Designing an antibody Fv against threonine dehydratase

The target is threonine dehydratase from Bacillaceae: MEFELKNKNGAIPCLVVADYDNGRFMIREEDTSGEIFNDPTTMLSWIEKNWNSKDFEDEMLYSKMVASLEQIAHEEST

The starting Fv, numbered sequentially along each chain: VH: QVQLQESGPGLVAPSQSLSITCTVSGFSLTDNIVNWVRQPPGKGLEWLGMILISGTTKYNSALKSRLSISKDNSKSQVFLKMNSLHTDDTARYYCARERLLKLDYWGQGTTVTVSS VL: DIVLTQSPASLSASVGETVTITCRASGNLRDLLAWYQQKQGKSPQLLVYYASNLADGVPSRFSGSGSGTQYSLKINSLQPDDFGSYYCQHIIKGTLTFGGGTKLEIK

Modelled complex:
Amino acid sequence: MEFELKNKNGAIPCLVVADYDNGRFMIREEDTSGEIFNDPTTMLSWIEKNWNSKDFEDEMLYSKMVASLEQIAHEEST
Amino acid sequence: QVQLQESGPGLVAPSQSLSITCTVSGFSLTDNIVNWVRQPPGKGLEWLGMILISGTTKYNSALKSRLSISKDNSKSQVFLKMNSLHTDDTARYYCARERLLKLDYWGQGTTVTVSS
Amino acid sequence: DIVLTQSPASLSASVGETVTITCRASGNLRDLLAWYQQKQGKSPQLLVYYASNLADGVPSRFSGSGSGTQYSLKINSLQPDDFGSYYCQHIIKGTLTFGGGTKLEIK
């Protein structure tokens, strides 16, 4: 999955990438700084601790990003 | 306003099947995961299974052979079916919304009694 | 599979007392542990998530702590409305596990 999320205060969108097949789990923030994760569960924990959906222009898109990431986290066990 | 409500048969005979409907409002099943949990009288909570946004299901391994979870996104309904009922399946059955790896909203539950 | 063991199984306390309930895990939970309160005759309600974060509307006299395999729920200055059952919960890779529960009764 790949989502672009515009923060209300940022110049460029945040990027959320979870590609299980290639082991790629990363976030790029609005200041171009990046975070790399080992798995989608760690990404979910980081998002809950560091982000607030109210800070994003499209809260529905934010909700879809969270749901898609949680879906990937649970399918990993199959 | 997030709400979940279970509707079930109340009384069911042993060896028959149980069907429970969870009707949700205030959120979409295309963006949210739903779990089923039961509680026998005087006992703790037992997880039964979940249905993911894609429709993929996960089950408690001890009950998997008797369980089926499905949903209808357009009707905002999640369905639980359990086959081959025993009296030990007497419990209060809940549906609950999962967000960020926790169950943040629960239905009121519906009591199912398995008795001849 | 992760096993969650709660202790004590039951506990008697008076209004105004402070109590602590524990949840031990068979493996590292990486702080992905939630606590639920169930008042008699009611549905469970989320109290704490990610080991230490209070859910919306939960009074600050509740607190969660712990890491790794050992977690605790502390209730300061018990109120009459706090009596009921408490459950810890973990979820990983599409498997959800509850602890056995702790019943908190009026002394």
């Amino acid at each position: 999955m790949e989502f672009e999320l515009k923060n209300k205060n940022g110049a460029i969108p945040c990027l959320v990438v979870a590609d299980y097949d290639n082991g790629r789990f990363m976030i790029r923030e609005e200041d171009t700084s990046g975070e790399i994760f080992n798995d989608p569960t760690t990404m979910l924990s980081w998002i809950e601790k560091n982000w607030n959906s109210k800070d994003f222009e499209d809260e529905m898109l934010y909700s879809k990003m969270v749901a898609s990431l949680e879906q990937i986290a649970h399918e990993e066990s199959t | 306003q997030v709400q979940l409500q279970e509707s079930g048969p109340g009384l069911v005979a042993p060896s028959q099947s149980l069907s429970i409907t969870c009707t949700v409002s205030g959120f979409s099943l295309t963006d949210n995961i739903v779990n089923w949990v039961r509680q026998p009288p005087g006992k703790g909570l037992e997880w039964l299974g979940m249905i993911l946004i894609s429709g993929t299901t996960k089950y408690n391994s001890a009950l998997k052979s008797r369980l089926s979870i499905s949903k209808d996104n357009s009707k905002s309904q999640v369905f639980l079916k359990m086959n081959s009922l025993h009296t030990d399946d007497t419990a209060r059955y809940y549906c609950a919304r999962e967000r960020l790896l926790k169950l943040d909203y629960w239905g009121q539950g519906t009591t199912v009694t398995v008795s001849s | 599979d992760i096993v969650l063991t709660q202790s004590p199984a039951s506990l008697s306390a008076s209004v105004g007392e402070t109590v602590t309930i524990t949840c031990r895990a068979s493996g590292n939970l990486r702080d992905l542990l939630a606590w639920y309160q169930q008042k008699q005759g009611k549905s469970p309600q989320l109290l704490v998530y990610y080991a230490s974060n209070l859910a919306d509307g939960v009074p600050s006299r509740f607190s969660g702590s712990g890491s790794g395999t050992q977690y605790s729920l502390k209730i300061n200055s018990l109120q009459p409305d706090d009596f009921g059952s408490y459950y810890c919960q973990h979820i990983i890779k599409g498997t959800l596990t509850f602890g056995g529960g702790t019943k908190l009764e009026i002394k």

Every structure and outcome here is a computed prediction, not a laboratory measurement.

1. Light-chain R30, in CDR-L1, forms a salt bridge with target D39. Does the replacement R30G leave binding intact? Prediction: Yes, essentially untouched. Glycine makes no steady contact, while heavy-chain L101 picks up target T41. The salt bridge appears dispensable, and the starting Fv remains the best design so far.

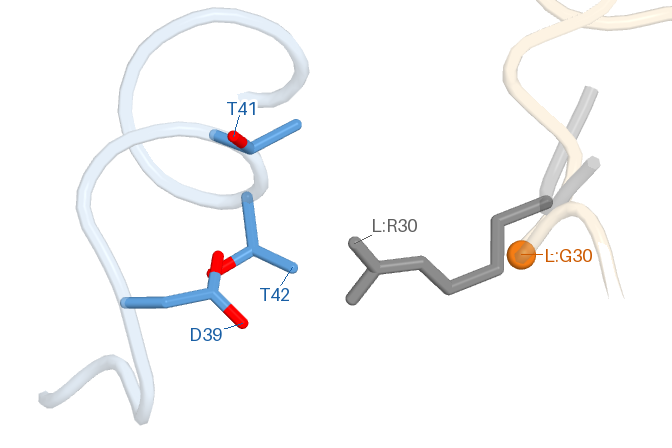
Light-chain R30G near target D39, T41 and T42, with the old side chain gray, the new one orange and target residues blue. These views use one predicted model apiece and draw its polar contacts as dashes; some don't hold up in repeat predictions, and the text doesn't count them.

2. In CDR-H1, heavy-chain D31 rests against target K64, and heavy-chain I33 against target E70. How do D31V and I33F together change binding? Prediction: They boost it. The valine meets target S63, K64 and A67, and the ring spreads over target A67, E70, Q71 and H74. Broader nonpolar packing along this helix probably helps, though neither replacement can be credited alone. Both are carried forward.

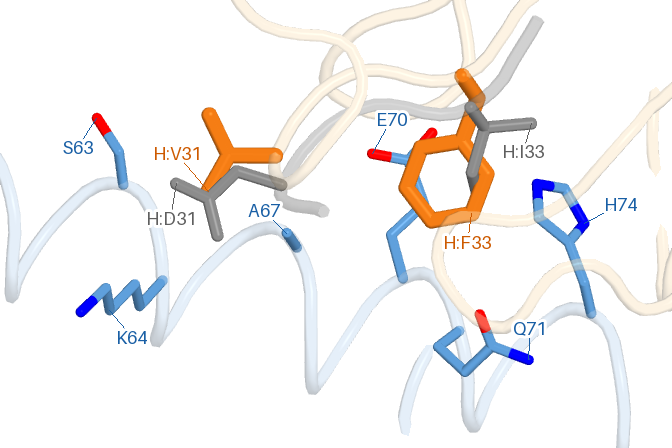
Heavy-chain D31V and I33F with target S63, K64, A67, E70, Q71 and H74.

3. Heavy-chain F33 covers target A67, E70, Q71 and H74, while light-chain L32, in CDR-L1, touches target T41. Would you expect F33S with L32Y to loosen the binder's hold? Prediction: Yes, greatly. No reliable bound arrangement emerges, so new contacts cannot be read. Serine may leave a gap, or tyrosine may crowd its surroundings. Neither is kept.

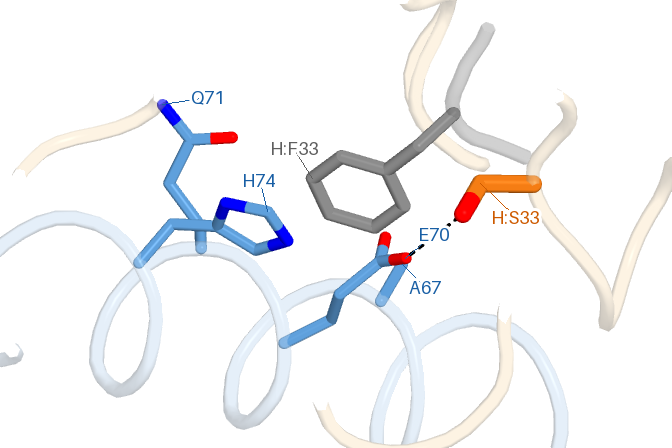
Heavy-chain F33S with target A67, E70, Q71 and H74.

4. Heavy-chain E98, in CDR-H3, hydrogen-bonds to target H74 but sits near the like charge of target E70. Light-chain Y50, in CDR-L2, lies against target S45 and E48. Do E98M and Y50R weaken or strengthen binding? Prediction: They strengthen it. Methionine only grazes E70 and H74, while arginine keeps the tyrosine's contacts and adds a salt bridge to E48. Less repulsion, new attraction or both could explain the gain on this acidic surface. Both replacements are carried forward.

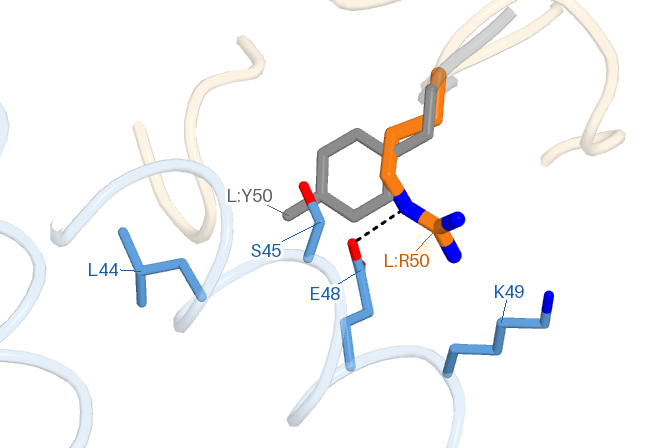
Light-chain Y50R with target L44, S45, E48 and K49.

5. Light-chain K93, in CDR-L3, leans on target E76. Does K93N leave binding intact? Prediction: Yes, it is about the same. Asparagine merely brushes target A73, H74, E76 and T78, suggesting that the lysine's contact contributes little. The best design so far keeps K93.

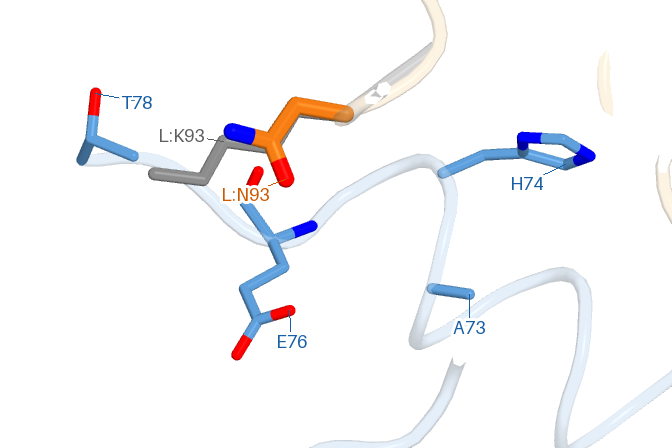
Light-chain K93N with target A73, H74, E76 and T78.

6. Light-chain R50 touches target S45 and pairs with target E48, and light-chain K93 touches target E76. What do R50Y and K93Y do to binding? Prediction: They erode it severely. The complex cannot be modelled with confidence. Losing the salt bridge is a plausible cause, but a bulky ring at position 93 may also interfere. Both are dropped.

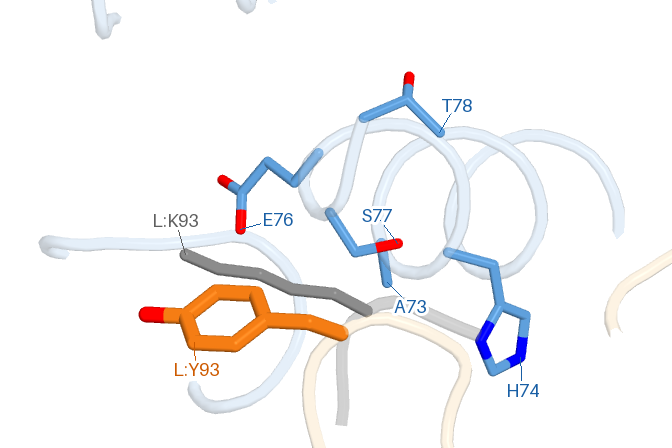
Light-chain K93Y with target A73, H74, E76, S77 and T78.

7. Heavy-chain R99, in CDR-H3, only skims target S63 and E70. Would you expect R99Y to loosen the hold? Prediction: Yes, by a wide margin. Tyrosine reaches target V66, but heavy-chain V31 and F33 both lose target A67. The ring may displace the neighboring loop, or arginine's charge may matter near E70 even without close contact. R99 stays.

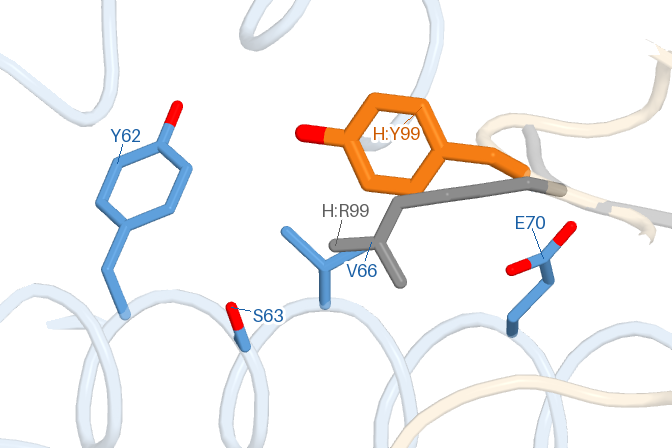
Heavy-chain R99Y with target Y62, S63, V66 and E70.

8. Heavy-chain L100, in CDR-H3, sits against target E48 and V66, and its backbone hydrogen-bonds to target E70. Does L100F weaken or strengthen binding? Prediction: It strengthens it. Phenylalanine retains those contacts and adds target L44 and I47. The larger ring probably fills this hydrophobic patch between helices more completely. L100F joins the best design so far.

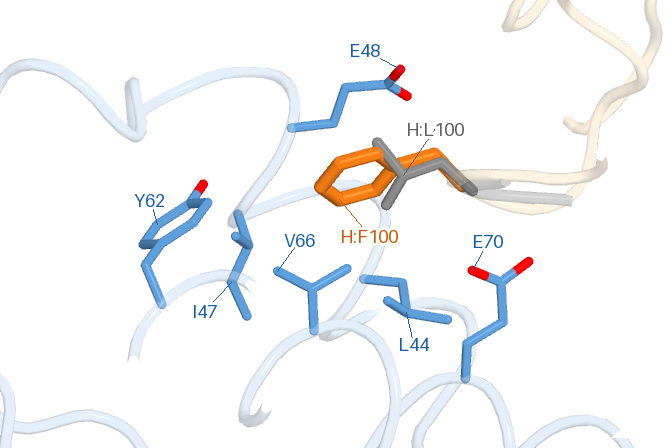
Heavy-chain L100F with target L44, I47, E48, Y62, V66 and E70.

9. Heavy-chain S54, in CDR-H2, hydrogen-bonds to target Q71 through both side chain and backbone. Heavy-chain F100 contacts target L44, I47, E48 and V66. Do S54L and F100L leave binding intact? Prediction: No, they impair it. Position 54 still touches Q71 but without hydrogen bonds, and position 100 gives up L44 and I47. Undoing the previous gain probably hurts, and the lost bonds may add to the cost. Neither is kept.

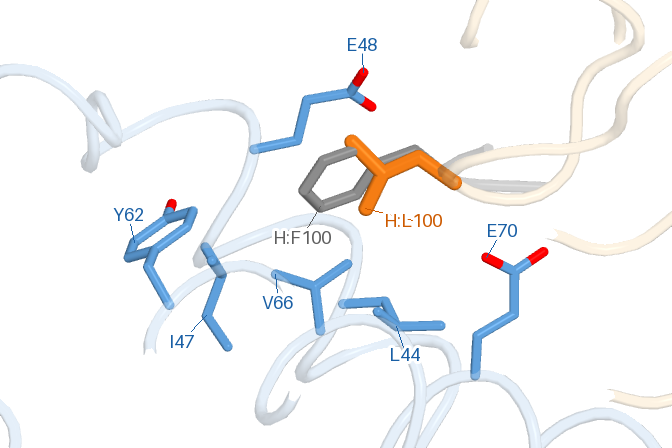
Heavy-chain F100L with target L44, I47, E48, Y62, V66 and E70.

10. Heavy-chain K102, in CDR-H3, forms a salt bridge with target E48. Light-chain G94, in CDR-L3, hydrogen-bonds backbone to backbone with target H74. How do K102S and G94D change binding? Prediction: They erode it sharply. The Fv finds no dependable placement. Both replacements make it more negative against an acidic site, and aspartate may not fit where glycine does, but their effects cannot be separated. Both are discarded.

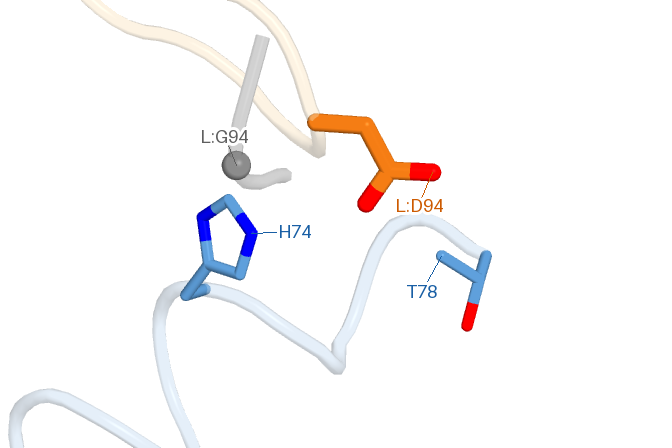
Light-chain G94D with target H74 and T78.

11. Heavy-chain I53, in CDR-H2, lies over target A67 and Q71, with a backbone hydrogen bond to Q71. Light-chain G94 bonds to the backbone of target H74. Would you expect I53F with G94S to loosen the hold? Prediction: Yes, greatly. The ring adds target S68, but heavy-chain positions 53 and 54 lose their backbone bonds to Q71, and the new serine scarcely reaches H74. Extra bulk at either site may push the backbones out of alignment. Neither is adopted.

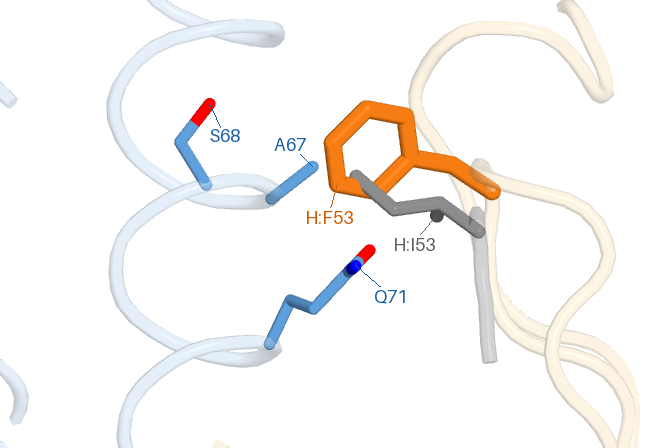
Heavy-chain I53F with target A67, S68 and Q71.

12. Heavy-chain V31 contacts target S63, K64 and A67, while heavy-chain R99 grazes target Y62, S63 and E70. Do V31T and R99S weaken or strengthen binding? Prediction: They weaken it. Threonine keeps S63 and K64 but loses A67, as does heavy-chain F33, and serine just brushes E70. Looser packing or the missing positive charge could be responsible. The pair is set aside.

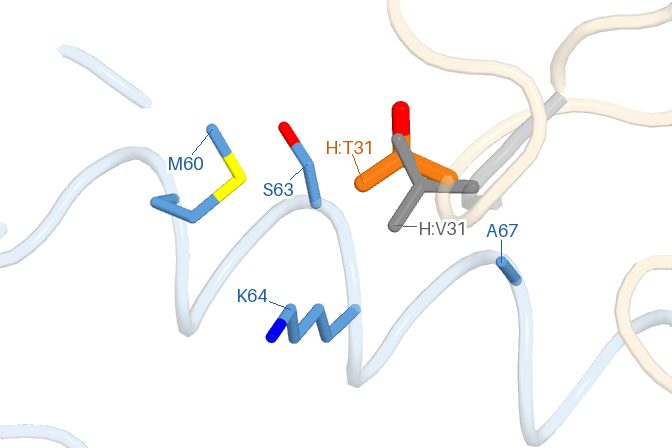
Heavy-chain V31T with target M60, S63, K64 and A67.

13. In the best design so far, heavy-chain V31 still touches target S63, K64 and A67. Does V31T alone leave binding intact? Prediction: Yes, essentially unchanged. Threonine again loses A67, but its valine-like shape seems sufficient. This points to R99S as the likely source of the loss in design 12. V31 is retained.

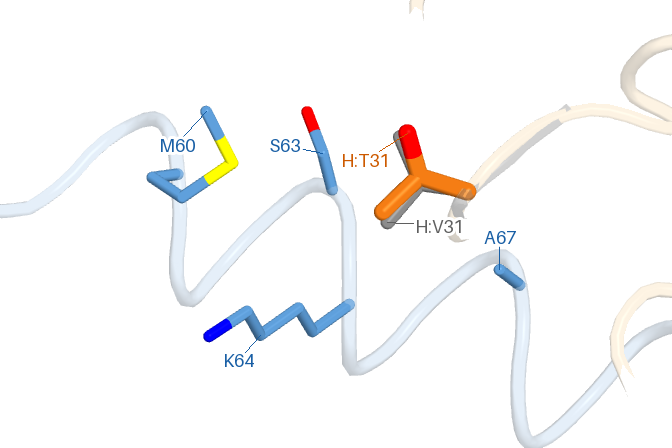
Heavy-chain V31T with target M60, S63, K64 and A67.

14. Heavy-chain F100 nestles among target L44, I47, E48 and V66. What does F100K do to binding? Prediction: It erodes it heavily. Lysine keeps E48, V66 and the backbone bond to target E70, but loses L44 and I47 and forms no salt bridge. Despite the acidic residues nearby, this patch seems to suit nonpolar bulk better than charge. F100 stays.

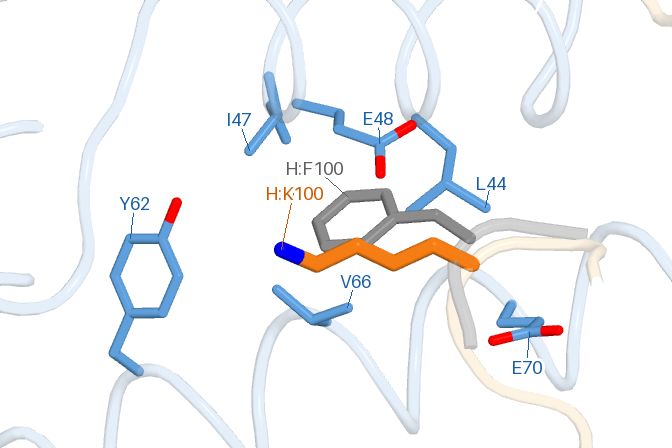
Heavy-chain F100K with target L44, I47, E48, Y62, V66 and E70.

15. Heavy-chain T56, in CDR-H2, lightly touches target E75. Heavy-chain L101, in CDR-H3, contacts target T41, L44 and E70, with a backbone hydrogen bond to E70. Would you expect T56S with L101P to loosen the hold? Prediction: Yes, drastically. Serine skims target Q71, proline has no steady contact, and heavy-chain F100 loses target I47, E48 and V66. Proline lacks a backbone NH and restricts loop shape, making it the likelier cause, though it is not tested alone. Both are dropped.

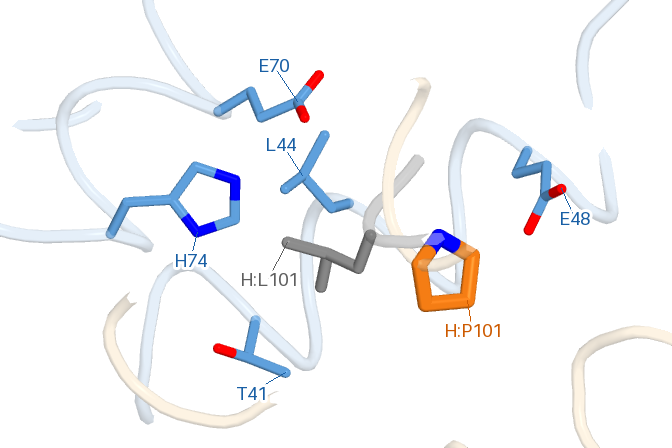
Heavy-chain L101P with target T41, L44, E48, E70 and H74.

16. Heavy-chain I53 rests on target A67 and Q71, and light-chain I91, in CDR-L3, on target H74. Do I53T and I91F weaken or strengthen binding? Prediction: They weaken it greatly. Threonine hardly reaches A67 and Q71 and loses the backbone bond to Q71. Phenylalanine still meets H74, but light-chain G94 loses its bond there. Too little bulk at position 53 or too much at 91 could explain this. Neither is kept.

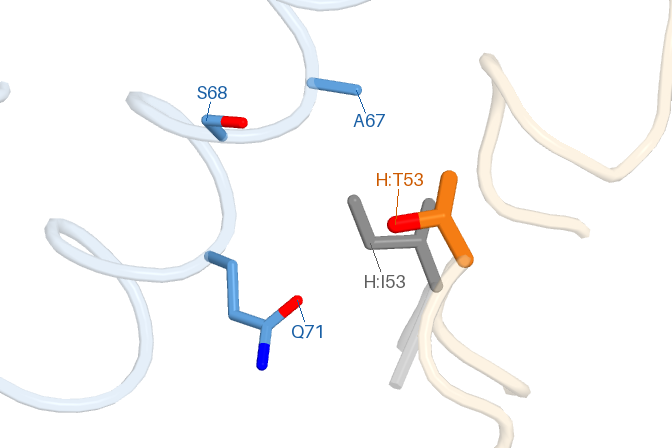
Heavy-chain I53T with target A67, S68 and Q71.

17. Heavy-chain F100 contacts target L44, I47, E48 and V66, while light-chain R50 touches target S45 and pairs with target E48. Do F100L and R50Y leave binding intact? Prediction: No, they impair it severely. Leucine loses I47, and tyrosine lies against target S45, E48 and K49 without a salt bridge. Reduced packing and lost charge pairing probably combine. Both are rejected.

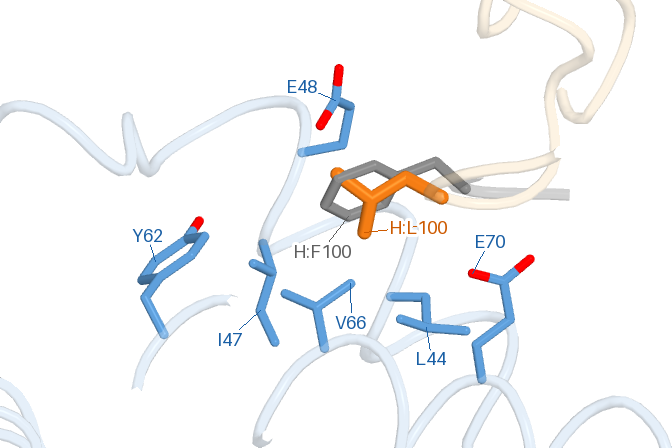
Heavy-chain F100L with target L44, I47, E48, Y62, V66 and E70.

The overall best is design 8, carrying heavy-chain D31V, I33F, E98M and L100F with light-chain Y50R. Its interface is confidently modelled, and it is predicted to bind far better than the starting Fv.

Its sequence: VH: QVQLQESGPGLVAPSQSLSITCTVSGFSLTVNFVNWVRQPPGKGLEWLGMILISGTTKYNSALKSRLSISKDNSKSQVFLKMNSLHTDDTARYYCARMRFLKLDYWGQGTTVTVSS VL: DIVLTQSPASLSASVGETVTITCRASGNLRDLLAWYQQKQGKSPQLLVYRASNLADGVPSRFSGSGSGTQYSLKINSLQPDDFGSYYCQHIIKGTLTFGGGTKLEIK

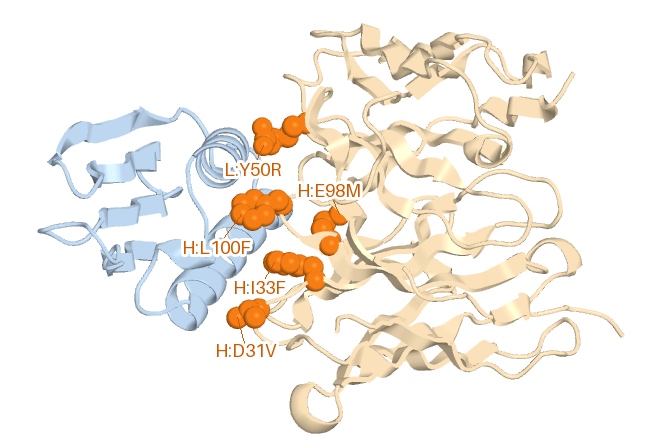
The final complex, with the target pale blue, the binder pale orange and side chains that differ from the start as orange spheres.

Against this target, the predictions favor nonpolar packing along the helices. The clearest case is phenylalanine at heavy-chain 100, which reaches target L44, I47 and V66 and outperforms leucine and lysine. Heavy-chain L101 extends that packing, and both backbones bond to target E70. Along target S63 to H74, the favored combination is heavy-chain F33 with valine or threonine at 31.

The predictions also favor positive charge near the acidic residues: light-chain R50 and heavy-chain K102 at target E48, and heavy-chain R99 with a neutral residue at 98 near target E70. They favor keeping heavy-chain I53 and S54 at target Q71, and light-chain I91 and G94 at target H74. Apart from R99, these preferences rest on paired replacements. Light-chain 30 tolerates glycine, and light-chain 93 asparagine.

For the best predicted binding, avoid lysine in the hydrophobic patch, proline at heavy-chain 101, loss of heavy-chain R99, added negative charge, and size changes that disturb the backbone hydrogen bonds to target Q71 and H74.